Interviewer: The target is arsenate reductase (glutaredoxin) from Bacteroidota: MVKIYHNNKCGKSRTALKELTAAGLEVEVIEYLKTPLDSTQLEILVTELGITPYDLIRRGEKIFKELYKSSDPDKVDWLQAMVNHPILIERPIIQKKGLAVIGRSLESLQKIIAY

The starting binder is an antibody Fv: VH: QVQLQESGPGLVAPSQSLSITCTVSGFSLTNYIVNWVRQPPGKGLEWLGMIALTGRTAYNSALKSRLSISKDNSKSQVFLKMNSLHTDDTARYYCARTRNRSFRYWGQGTTVTVSS VL: DIVLTQSPASLSASVGETVTITCRASGNIFFFFAWYQQKQGKSPQLLVYYENTLADGVPSRFSGSGSGTQYSLKINSLQPDDFGSYYCQHNYGGYTFGGGTKLEIK

Where does it sit?

Designer: The heavy chain covers the helix bearing E43, the stretch from G50 to D55, and residues around D77. Light-chain aromatics meet L99, K111 and Y115. Target residues have no prefix, H: and L: mark the heavy and light chains, and numbering is sequential along each chain. Every structure and binding effect here is computed, not measured.

Interviewer: What happens with H:F27W, where the phenylalanine only grazes D74?

Designer: The design scores below the start, so the change is dropped. It has no reliable modelled placement, which leaves the cause unclear.

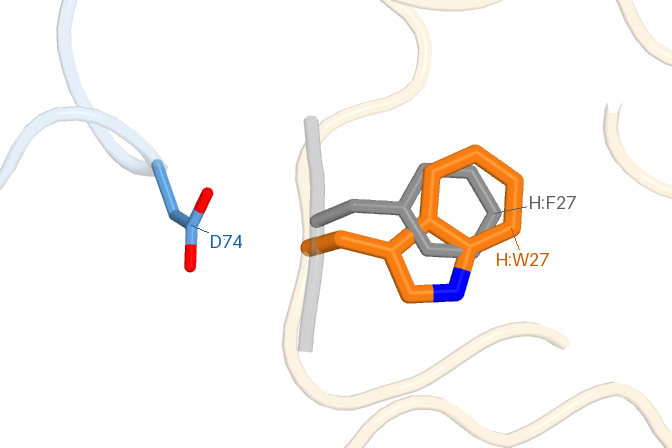
H:F27W near target D74, with the old side chain gray, the new one orange and target residues blue. Only one of the repeated predictions is pictured each time, with dashes for its possible hydrogen bonds; the text follows the consensus of the predictions, so the two can differ.

Interviewer: Take H:L53K with L:F32H. The leucine touches E43, P53 and L79, with a backbone hydrogen bond to E43, and the phenylalanine touches L99.

Designer: The predicted effect is strongly negative, and neither is kept. The binding geometry is uncertain. Both put polar groups against hydrophobic residues, so either could be responsible.

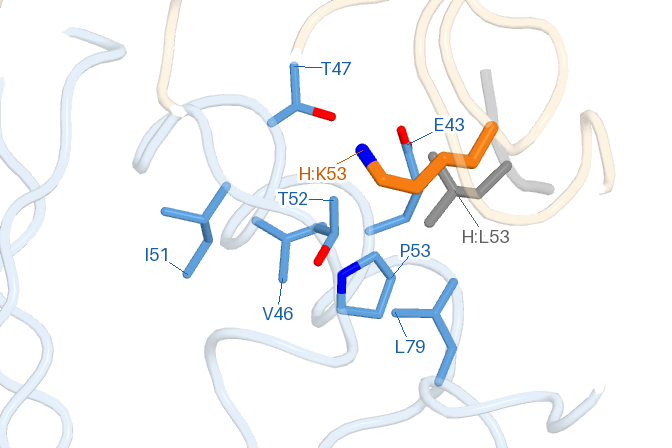
H:L53K with target E43, P53 and L79.

Interviewer: H:R101 lies against E48 and hydrogen-bonds to its backbone. What about H:R101H?

Designer: It scores above the start and becomes the best design so far. Histidine rests against L49 and G50, bonding to their backbones. The compact ring may suit this turn, though contacts also shift elsewhere, with L:F30 reaching L99 and V101.

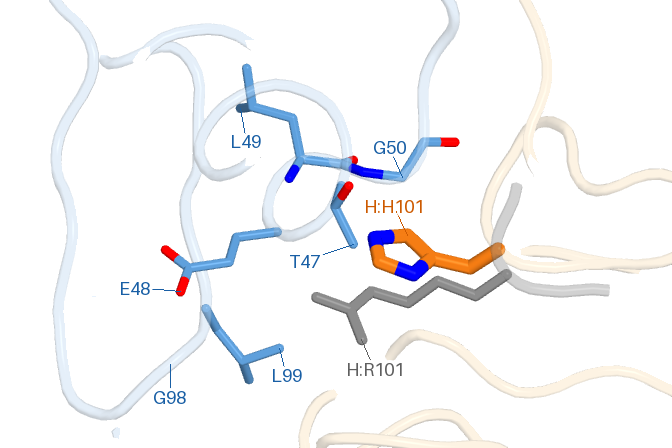
H:R101H with target E48, L49 and G50.

Interviewer: And H:N31Q with H:R99Y? The asparagine bonds to the V76 backbone, while the arginine touches T52 and forms a salt bridge with D55.

Designer: The predicted effect is positive, and both carry forward. Glutamine reaches T52, P53 and the Y54 backbone. Tyrosine lies along I51, T52 and D55, hydrogen-bonding to D55. Broader packing may outweigh the lost salt bridge, but I can't separate the two changes.

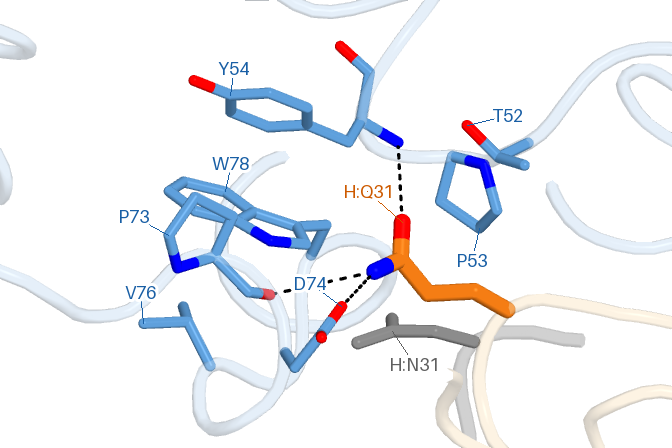
H:N31Q with target T52, P53, Y54 and V76.

Interviewer: H:T54 touches E43, bonding through both side chain and backbone. How does H:T54H fare?

Designer: It scores level with the best design so far and isn't adopted. Histidine gives up E43 for S39 and L79, while the H:L53 backbone regains a bond to E43. Those gains and losses may cancel.

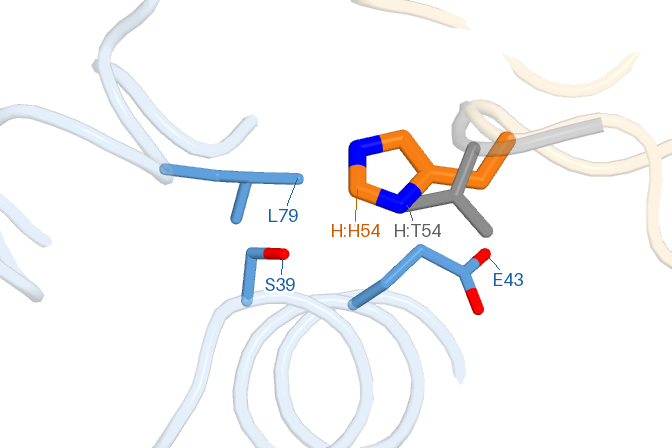
H:T54H with target S39, E43 and L79.

Interviewer: What does L:F32I do, given that the ring sits against L99?

Designer: This design scores above the best so far and replaces it. Isoleucine touches the same L99, so the contacts don't explain the gain. A smaller hydrophobic side chain may simply fit more comfortably.

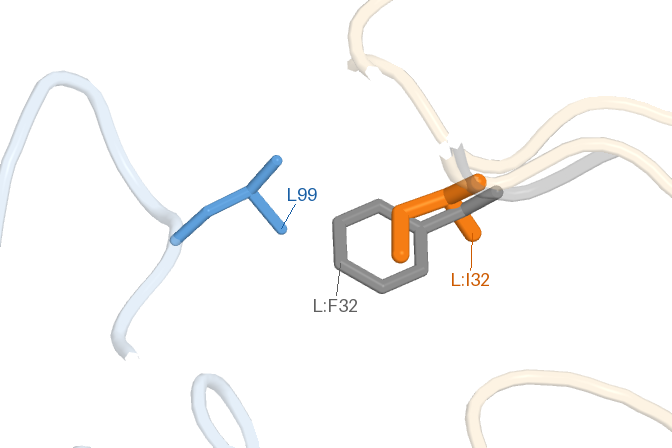
L:F32I with target L99.

Interviewer: Consider H:L53V with H:T54P. The leucine spans E43, P53 and L79, and the threonine hydrogen-bonds to E43.

Designer: The pair scores far below the best design so far and is discarded. Valine reaches only P53. Proline still touches E43, but has neither a backbone NH nor a hydroxyl to donate a bond. Shorter reach and lost bonds could both contribute.

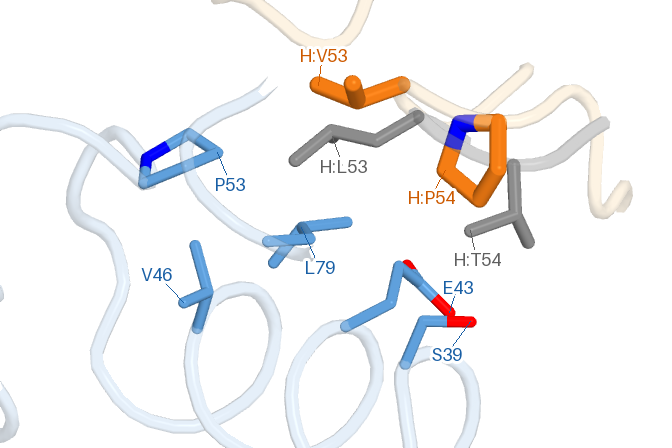
H:L53V and H:T54P with target E43, P53 and L79.

Interviewer: H:A52 just brushes E43. What comes of H:A52I?

Designer: The predicted effect is negative, so alanine stays. Isoleucine presses against E43, but H:L53 loses L79 and H:R56 loses a hydrogen bond to T47. The extra bulk probably displaces its neighbours.

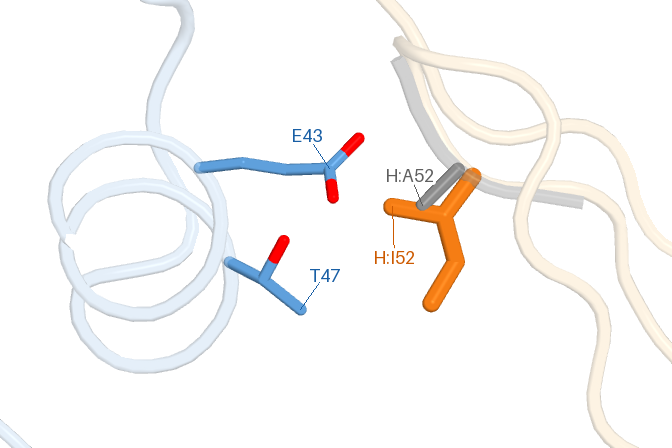
H:A52I with target E43 and T47.

Interviewer: By now L:F30 touches L99, K111, I112 and Y115. What about L:F30V?

Designer: The predicted effect is neutral, and phenylalanine remains. Valine retains only Y115, which suggests the ring's other contacts add little.

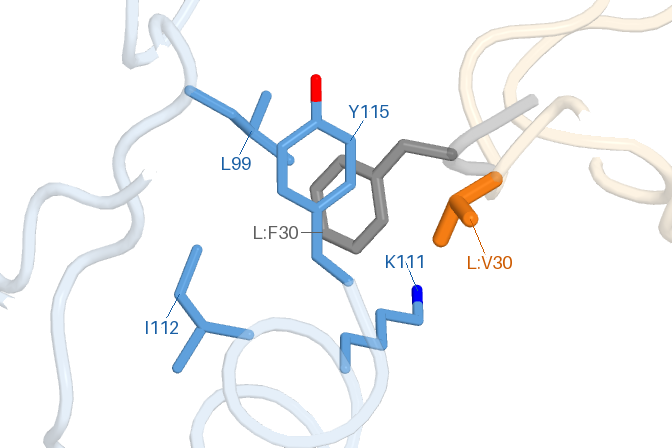
L:F30V with target L99, K111, I112 and Y115.

Interviewer: H:H101 lies along E48, L49 and G50, bonding to their backbones. What does reverting it with H:H101R do?

Designer: It scores about even with the best design so far, and histidine stays. Arginine touches E48 and bonds to the G98 backbone, which may compensate. Histidine's earlier advantage seems to depend on the surrounding residues.

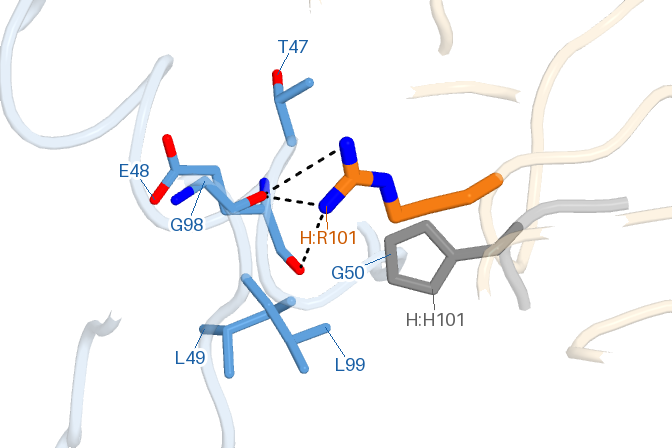
H:H101R with target E48, L49, G50 and G98.

Interviewer: How about H:T30I with H:T54L? H:T30 makes only slight contact with P53, and H:T54 has its bonds to E43.

Designer: Together they score above the best design so far, and both are kept. Leucine touches S39, E43 and L79 while preserving the backbone bond to E43, perhaps combining what histidine and threonine each offered. Isoleucine only skims D74 through D77, but H:S28 and H:Q31 gain hydrogen bonds to D74. Either change could drive the gain.

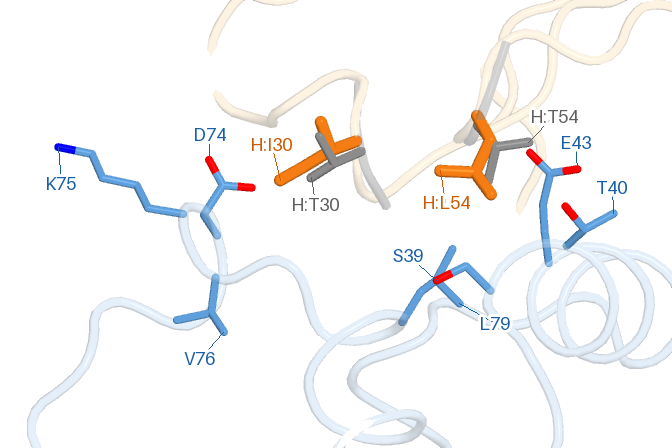
H:T54L and H:T30I with target S39, E43, D74 and L79.

Interviewer: H:F27 still only grazes D74. What does H:F27W do in this background?

Designer: This time the predicted effect is neutral, and it isn't kept. Tryptophan also makes just glancing contact with D74. Neither attempt suggests a use for a larger ring here.

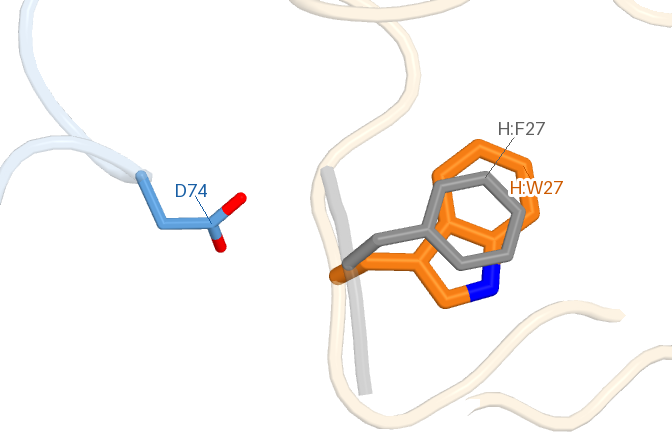
H:F27W with target D74.

Interviewer: Take H:H101F with L:F30Y. The histidine bonds to the backbone from E48 to G50, and the phenylalanine now touches K111 and Y115.

Designer: The design ties with the best so far, which stands. H:F101 loses those bonds but covers the same residues plus L99, while L:Y30 touches only Y115. Packing may substitute for hydrogen bonding, although the two changes could mask each other.

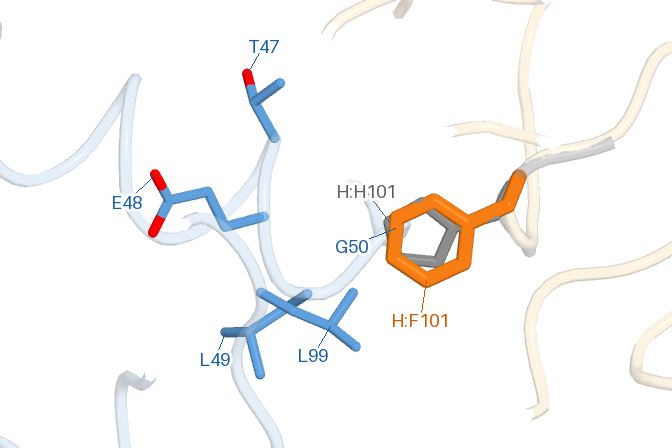
H:H101F with target E48, L49, G50 and L99.

Interviewer: H:Y32 rests against T52. What happens with H:Y32D?

Designer: The predicted effect is large and negative, so tyrosine stays. Aspartate hardly reaches T52, and H:S28 and H:Q31 lose their bonds to D74. The ring probably supports this loop's position, and a negative charge may be unwelcome near D55 and D74.

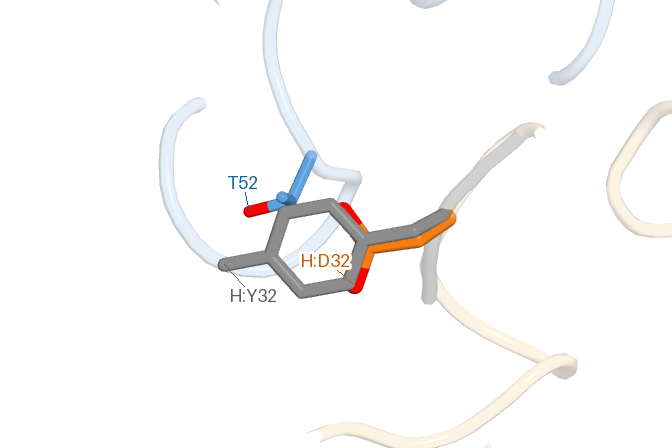
H:Y32D with target T52.

Interviewer: And reverting with H:Q31N and H:L54T? Glutamine now bonds to the backbones of P73, D74 and V76. Leucine touches S39, E43 and L79.

Designer: That scores below the best design so far, and neither is kept. Asparagine bonds only to V76. Threonine restores a side-chain bond to E43 but loses S39 and L79. The longer side chains' reach seems useful, though their shares are unresolved.

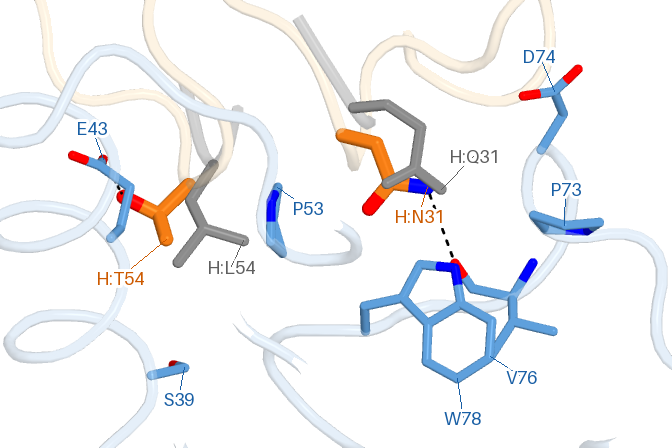
H:Q31N and H:L54T with target S39, E43, P73, D74 and V76.

Interviewer: Which design comes out best overall?

Designer: The one carrying H:T30I, H:N31Q, H:T54L, H:R99Y, H:R101H and L:F32I. It scores far above the start, with a confidently predicted interface. Its sequence is: VH: QVQLQESGPGLVAPSQSLSITCTVSGFSLIQYIVNWVRQPPGKGLEWLGMIALLGRTAYNSALKSRLSISKDNSKSQVFLKMNSLHTDDTARYYCARTYNHSFRYWGQGTTVTVSS VL: DIVLTQSPASLSASVGETVTITCRASGNIFFIFAWYQQKQGKSPQLLVYYENTLADGVPSRFSGSGSGTQYSLKINSLQPDDFGSYYCQHNYGGYTFGGGTKLEIK

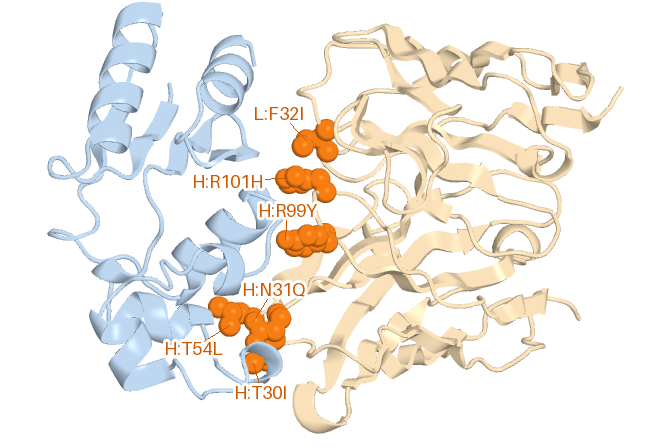
The whole final complex, with the target pale blue, the binder pale orange and side chains that differ from the start as orange spheres.

Interviewer: What does this target want from a binder?

Designer: The predictions favor leucines at H:53 and H:54, covering P53, L79 and S39 while their backbones bond to E43, which also pairs with H:R56. They favor tyrosines at H:32 and H:99 over T52, the latter bonding to D55, and glutamine at H:31 reaching the backbone around D74. Several of these preferences rest on paired changes.

H:N100 and H:H101 engage the backbone around G50, though H:101 tolerates alternatives. On the light chain, isoleucine at L:32 suits L99, while L:30 is forgiving.

The predictions argue against bulk at H:52, tryptophan at H:27 and aspartate at H:32. With less certainty about the individual culprit, they also disfavor lysine or valine at H:53, proline at H:54 and histidine at L:32.